# Minibinder design against a Schlesneria DUF4314 protein

A loop phenylalanine is the most distinctive residue of this site on the DUF4314 domain-containing protein from Schlesneria. Nearby strands carry a mix of nonpolar and charged side chains.

Target sequence: MARKKASGGLEGKRIRVRDGVTSPEFADVSFGGWTGVVTEVTGKPPSLKLVIEWDGETLGKMPRDYVTRCESQQLFYQMACLNEADVELLG

Starting binder, a helical minibinder of 81 residues: QSVKERLERLVRRLPMVIAGFRKLARRFPGDPRVIEGLRRGQILLDLVEYYAENDPDPEKLREYTEKRRELNAAAEELAAQ

Computed backbone of the complex, before any changes:
């Protein structure tokens, strides 16, 4: 794709998940305060979504129960797909 | 959960599978299995979005759930190499 999406240049940006945000897959798992990097912006306005790859700090503190639950459903726990509104830019 | 809600769940899950194949493309540039996974993943996402918005169909839900699982398994197998 030759056209750069008008996503505000979010790809490659570091983010922190806002307090109160839970996993879209497991509502009892809090993502609040998790950090990572946006690897892709997908969807269409007004419903843009961010694919986030968690950083080493977040992977290191990630609850093992969350990892096991993801693996049992063949979900990549190293990434998440969240609404743009659920995160804040770091930096 | 309704059929529509379950299709919307697939809409959220498929971008992660596609991103997994993009990560694999950096490890295995030009690998035809990775190229096919990216192509099939994007086609599936487009179809799931269509049916979630326009015609929530339980047979499509079943079919697309299985296809996502197959793509995820293919990505995991490649990642283990």
């Amino acid at each position: 794709m030759a056209r750069k999406k008008a996503s505000g240049g979010l790809e490659g940006k570091r983010i922190r998940v806002r307090d109160g945000v839970t996993s879209p897959e497991f509502a009892d798992v809090s993502f609040g305060g998790w950090t990572g990097v946006v690897t892709e912006v997908t969807g269409k306005p007004p419903s843009l979504k961010l694919v986030i790859e968690w950083d080493g700090e977040t992977l290191g503190k990630m609850p093992r129960d969350y990892v096991t639950r993801c693996e049992s459903q063949q979900l990549f726990y190293q990434m998440a797909c969240l609404n743009e509104a659920d995160v804040e830019l770091l930096g | 959960q309704s059929v529509k809600e379950r299709l919307e769940r697939l809409v959220r899950r498929l971008p992660m599978v596609i991103a997994g194949f993009r990560k694999l493309a950096r490890r295995f540039p030009g690998d035809p299995r990775v190229i096919e996974g990216l192509r099939r993943g994007q086609i599936l996402l487009d179809l799931v979005e269509y049916y979630a918005e326009n015609d929530p169909d339980p047979e499509k839900l079943r079919e697309y759930t299985e296809k996502r699982r197959e793509l995820n398994a293919a990505a995991e197998e490649l990642a283990a190499q």

Nothing here is measured in a lab: every structure and outcome is a computed prediction. Mutations always refer to the binder, which meets the target through helices 1 and 3.

## Trial 1: R12G/R13N

In helix 1, binder R12 rests against target P24 and K49. Binder R13 lies against target E25 and L75, with a salt bridge to E25 and a hydrogen bond to Q73. With R12G/R13N in place, predicted binding is weaker than for the starting design.

No reliable pose emerges. Losing the reach and charge of both arginines is a plausible cause, though their effects cannot be separated.

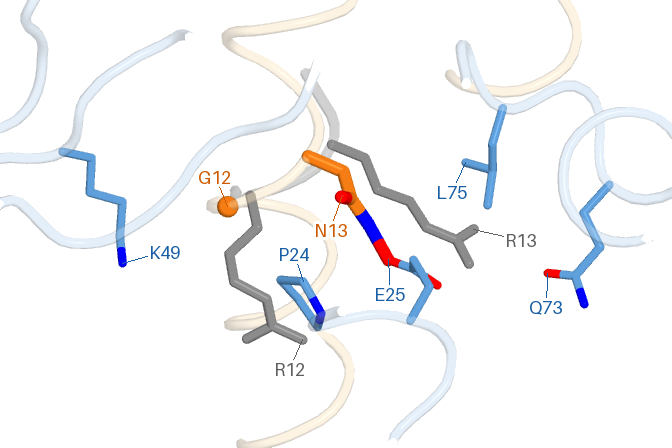
R12G/R13N near target P24, E25, K49, Q73 and L75, with old side chains gray, new ones orange and target residues blue. Only one of the repeated predictions is pictured each time, with dashes for its possible hydrogen bonds; the description keeps to bonds found in a majority of the models.

## Trial 2: A19G

Binder A19, in helix 1, sits against target M79. A19G appears to leave the binder about as potent as the starting design in the prediction, and is not kept.

Glycine only grazes target F76 and M79, and the pose shifts. Binder M16, for example, trades contact with target A80 for L75. Such exchanges may offset the missing methyl group.

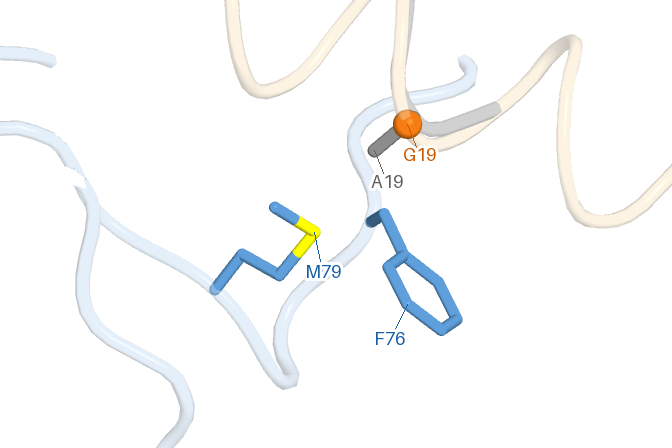
A19G near target F76 and M79, with the old binder laid onto the new pose.

## Trial 3: P15Q/A19K

Binder P15, in helix 1, contacts target T42 and C81, while A19 meets target M79. For P15Q/A19K, predicted affinity worsens.

The variant has no dependable placement. Long polar side chains may fit poorly against this largely nonpolar strand surface, but either mutation could be responsible.

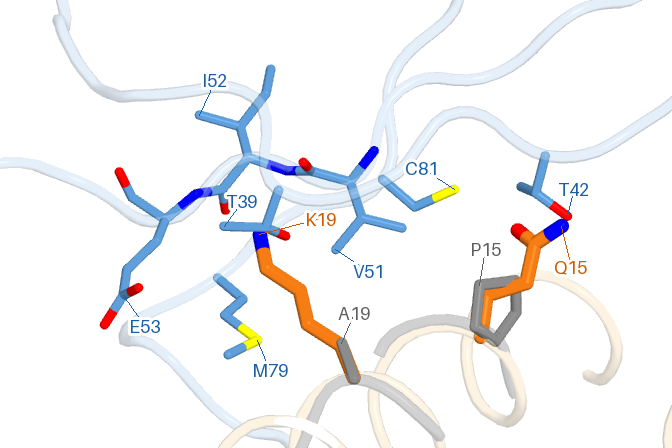
P15Q/A19K laid onto the earlier pose, near target T42, V51, E53, M79 and C81.

## Trial 4: R13K/E76K

Binder R13 engages target E25, Q73 and L75, while binder E76, in helix 3, only brushes target Q74 and F76. The R13K/E76K variant is predicted to perform worse than the starting design.

Its pose is uncertain. Lysine keeps the charge at 13 but lacks arginine's broad hydrogen-bonding group, which may matter, as may the charge reversal at 76.

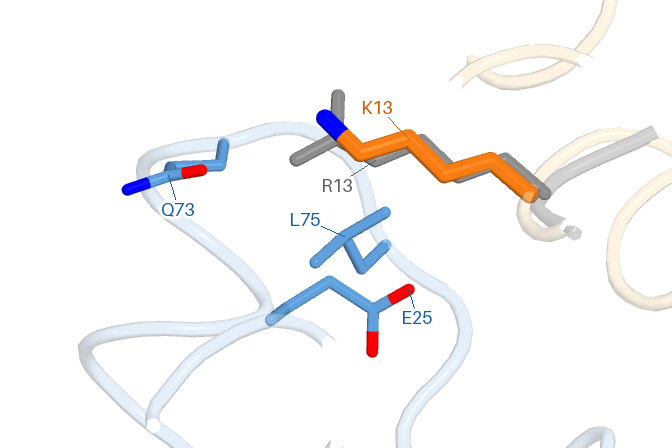
R13K near target E25, Q73 and L75.

## Trial 5: N72Y

Binder N72, in helix 3, hydrogen-bonds to the backbone of target Q74 and touches Q74 and F76. With N72Y in place, predicted binding is far stronger, and this becomes the best design so far.

Tyrosine lies across target Q74, L75 and F76, and binder R68 and R69 now also press against Q74. The ring's broad coverage of the loop probably outweighs losing both the hydrogen bond and the salt bridge from binder R9 to target E25.

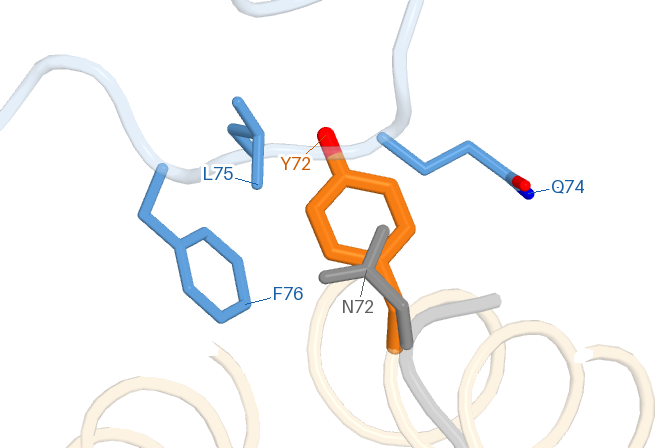
N72Y beside target Q74, L75 and F76.

## Trial 6: M16E

Binder M16, in helix 1, lies on target M79, A80 and C81. M16E is expected to make the binder far less potent than the best design so far.

No convincing pose remains. Burying a carboxylate against this nonpolar patch would likely cost it water without supplying a partner.

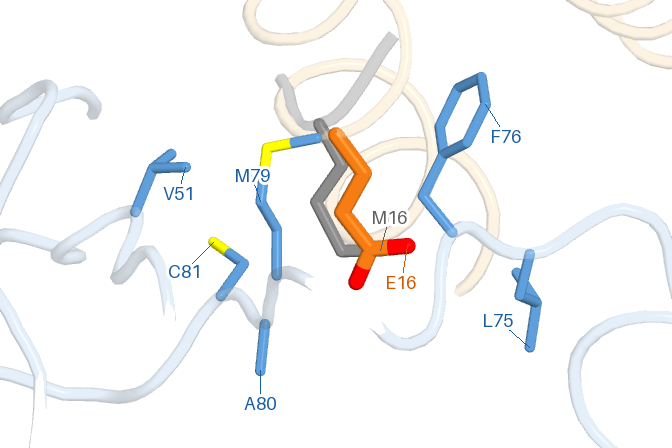
M16E near target F76, M79, A80 and C81.

## Trial 7: M16V/G20A

Binder M16 covers target M79, A80 and C81, and G20, one turn along, scarcely reaches M79. For M16V/G20A, predicted affinity improves, and both mutations are carried forward.

Valine keeps those three contacts and adds target F76, which A20 also meets. Binder R13 loses its hydrogen bond to target Q73, and binder R68 its packing against Q74. Closer nonpolar contact around F76 may explain the gain, as may alanine's preference for helices, but neither mutation is tested alone.

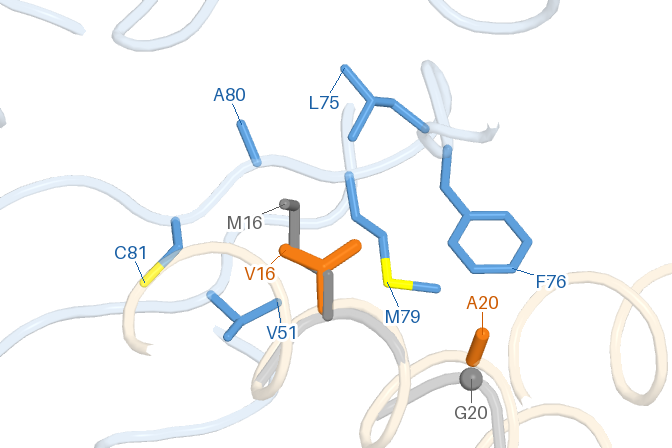
M16V/G20A near target F76, M79, A80 and C81.

## Trial 8: R9K

Binder R9, in helix 1, now makes only glancing contact with target E25. The R9K variant is predicted to perform on par with the best design so far, and is not kept.

Lysine just skims target P24 and E25, so this conservative swap at the edge probably has little to disturb.

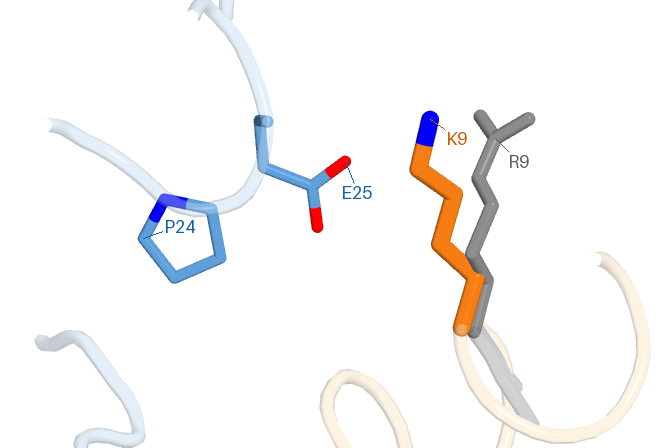
R9K near target P24 and E25.

## Trial 9: V16R/Y72Q

Binder V16 contacts target F76, M79, A80 and C81, and binder Y72 covers target Q74, L75 and F76. With V16R/Y72Q in place, predicted binding is far weaker.

The binder cannot be placed with confidence. Both mutations put polar groups where hydrophobic ones met F76, and this trial alone cannot divide the loss between them.

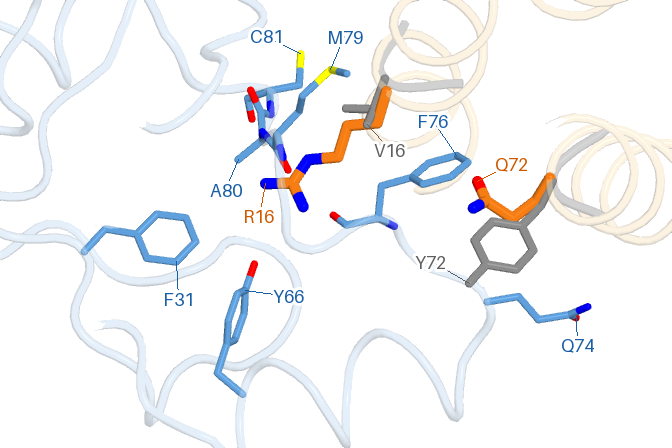
V16R/Y72Q laid onto the earlier pose, near target Q74, F76, M79, A80 and C81.

## Trial 10: R13M/Y72Q

Binder R13 pairs with target E25 and leans on L75, while binder Y72 spans target Q74 to F76. R13M/Y72Q is expected to make the binder far less potent.

Methionine retains L75 but loses E25, and glutamine reaches only Q74 and F76. Binder V16 also loses target C81. Giving up the salt bridge and the ring together may loosen both helices.

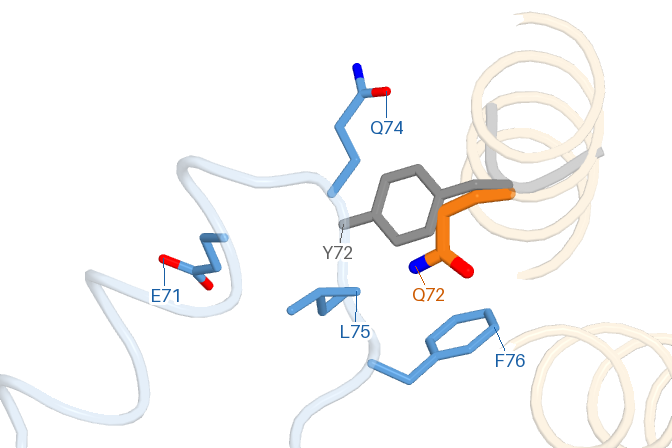
Y72Q near target E71, Q74, L75 and F76.

## Trial 11: R12E

Binder R12 lies against target K49, another positive residue. For R12E, predicted affinity is maintained, and the mutation is not kept.

Glutamate preserves the contact and adds a salt bridge to K49. The contacts do not explain the lack of gain, though salt bridges exposed to water often contribute little.

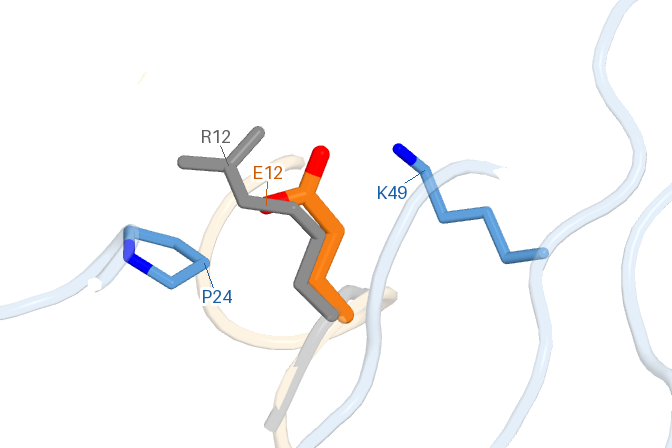
R12E near target P24 and K49.

## Trial 12: Y72Q

Binder Y72 rests on target Q74, L75 and F76. The Y72Q variant is predicted to perform worse than the best design so far.

Glutamine touches all three and hydrogen-bonds to the Q74 backbone, while binder R68 loses its bond to the backbone of target Q73. As with asparagine, an amide seems a poor substitute for the ring. The larger losses in trials 9 and 10 suggest that V16R and R13M each add harm.

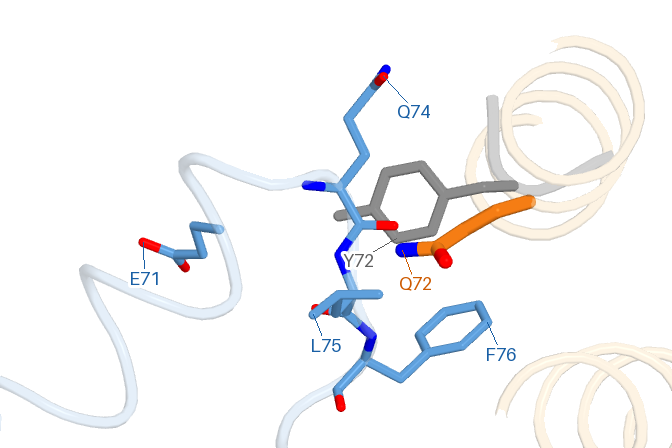
Y72Q beside target E71, Q74, L75 and F76.

## Trial 13: P15I/R69K

Binder P15 touches target T42 and C81. Binder R69, in helix 3, lies against target Q74 and hydrogen-bonds to it. With P15I/R69K in place, predicted binding is stronger, and both mutations are carried forward.

Isoleucine has the same partners as proline, and lysine still touches Q74 without the hydrogen bond, so the contacts offer no clear explanation. Removing proline may steady helix 1, but the two effects are not separated.

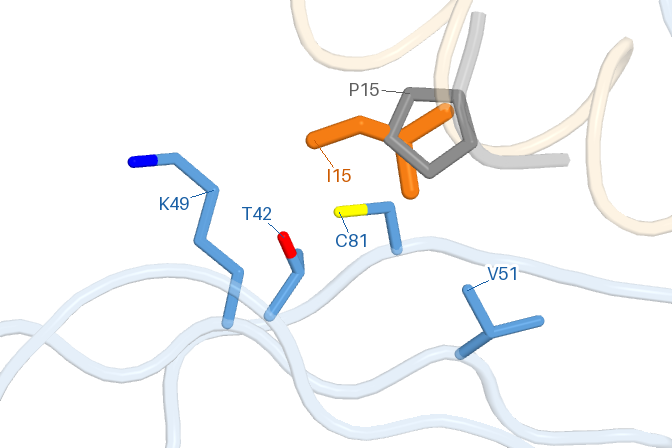
P15I near target T42, K49, V51 and C81.

## Trial 14: A19I/A20E

Binder A19 now sits against target V51, and A20 against target F76. A19I/A20E is expected to make the binder far less potent.

Isoleucine reaches target E40, V51 and M79, and glutamate meets F76. However, binder I15 loses target C81, and binder V16 loses A80 and C81. The added bulk may prop the helix away from the strand, and a charge beside F76 may also be costly.

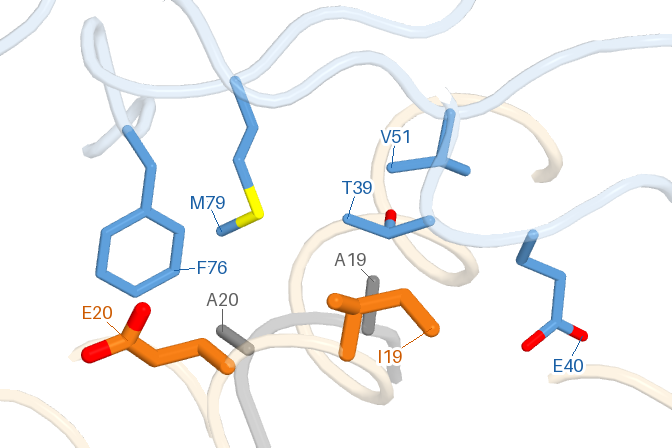
A19I/A20E near target E40, V51, F76 and M79.

## Trial 15: V17Y/R68Q

Binder V17, in helix 1, touches target F76. Binder R68, in helix 3, hydrogen-bonds to the backbone of target Q73 and Q74. For V17Y/R68Q, predicted affinity worsens.

Tyrosine keeps F76 and bonds to the Q74 backbone, but glutamine hardly reaches Q74. Binder R9 and E76 gain contact with target E25 and F76, respectively. Losing arginine's hydrogen bonds may outweigh these additions, although the tyrosine could also be responsible.

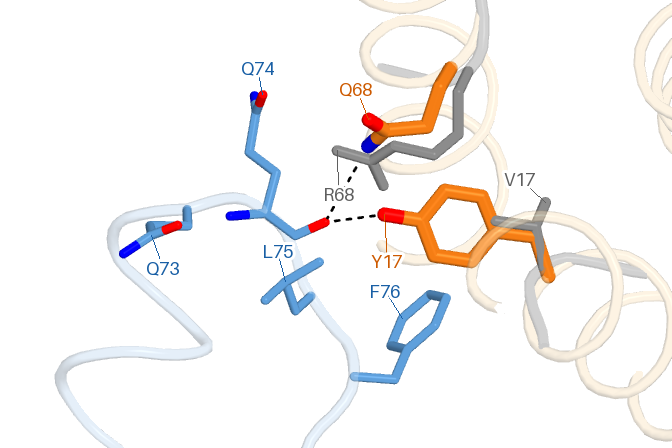
V17Y/R68Q near target Q73, Q74, L75 and F76.

## Trial 16: V16R

Binder V16 nestles against target F76, M79, A80 and C81. The V16R variant is predicted to perform far worse than the best design so far.

Arginine forms a salt bridge with target E25 and keeps M79, A80 and C81, but loses F76. Together with M16E, this suggests that the patch accepts neither charge, even when a partner is within reach.

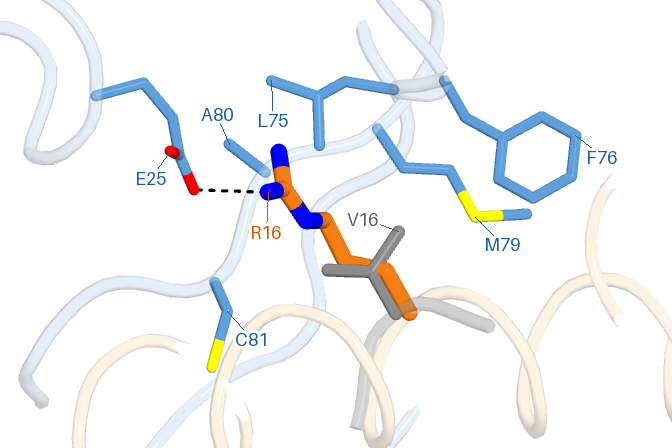
V16R near target E25, F76, M79, A80 and C81.

## What the target wants

The best design overall comes from trial 13 and carries P15I/M16V/G20A/R69K/N72Y. Its interface is confidently modelled, and its predicted binding is far stronger than at the start.

Final sequence: QSVKERLERLVRRLIVVIAAFRKLARRFPGDPRVIEGLRRGQILLDLVEYYAENDPDPEKLREYTEKRKELYAAAEELAAQ

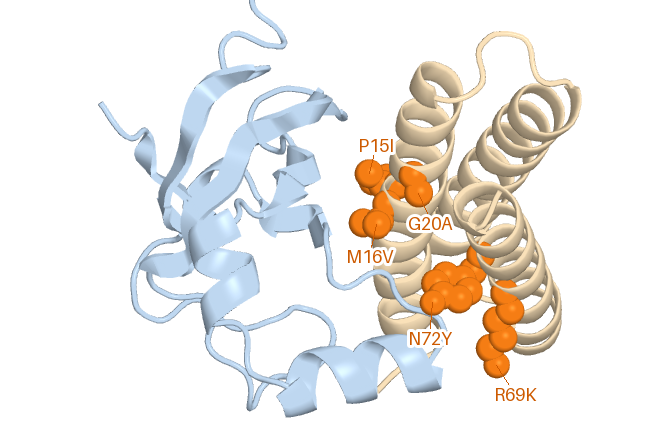
The final complex, with the target pale blue, the binder pale orange and side chains that differ from the start as orange spheres.

The predictions favor a nonpolar core around target F76 and the M79 to C81 strand. The clearest preferences are an aromatic ring at binder position 72, lying across target Q74 to F76, and a hydrophobic residue such as valine at 16. Binder V17 and A20 complete the contact with F76, while I15 covers target T42 and C81. Small residues appear to suit 19 and 20, though the evidence comes mostly from paired mutations.

Around this core, the predictions favor keeping binder R13 for target E25 and binder R68 for the Q73 and Q74 backbone, again on paired evidence. Binder R22 and K23 form salt bridges with target E40 and E53 but are never varied. Positions 9 and 12 tolerate the single swaps tried.

The predictions argue against a charge at 16, an amide at 72, and added bulk and charge at the 19 and 20 pair. In these models, a new salt bridge or hydrogen bond does not make up for disturbing the nonpolar core.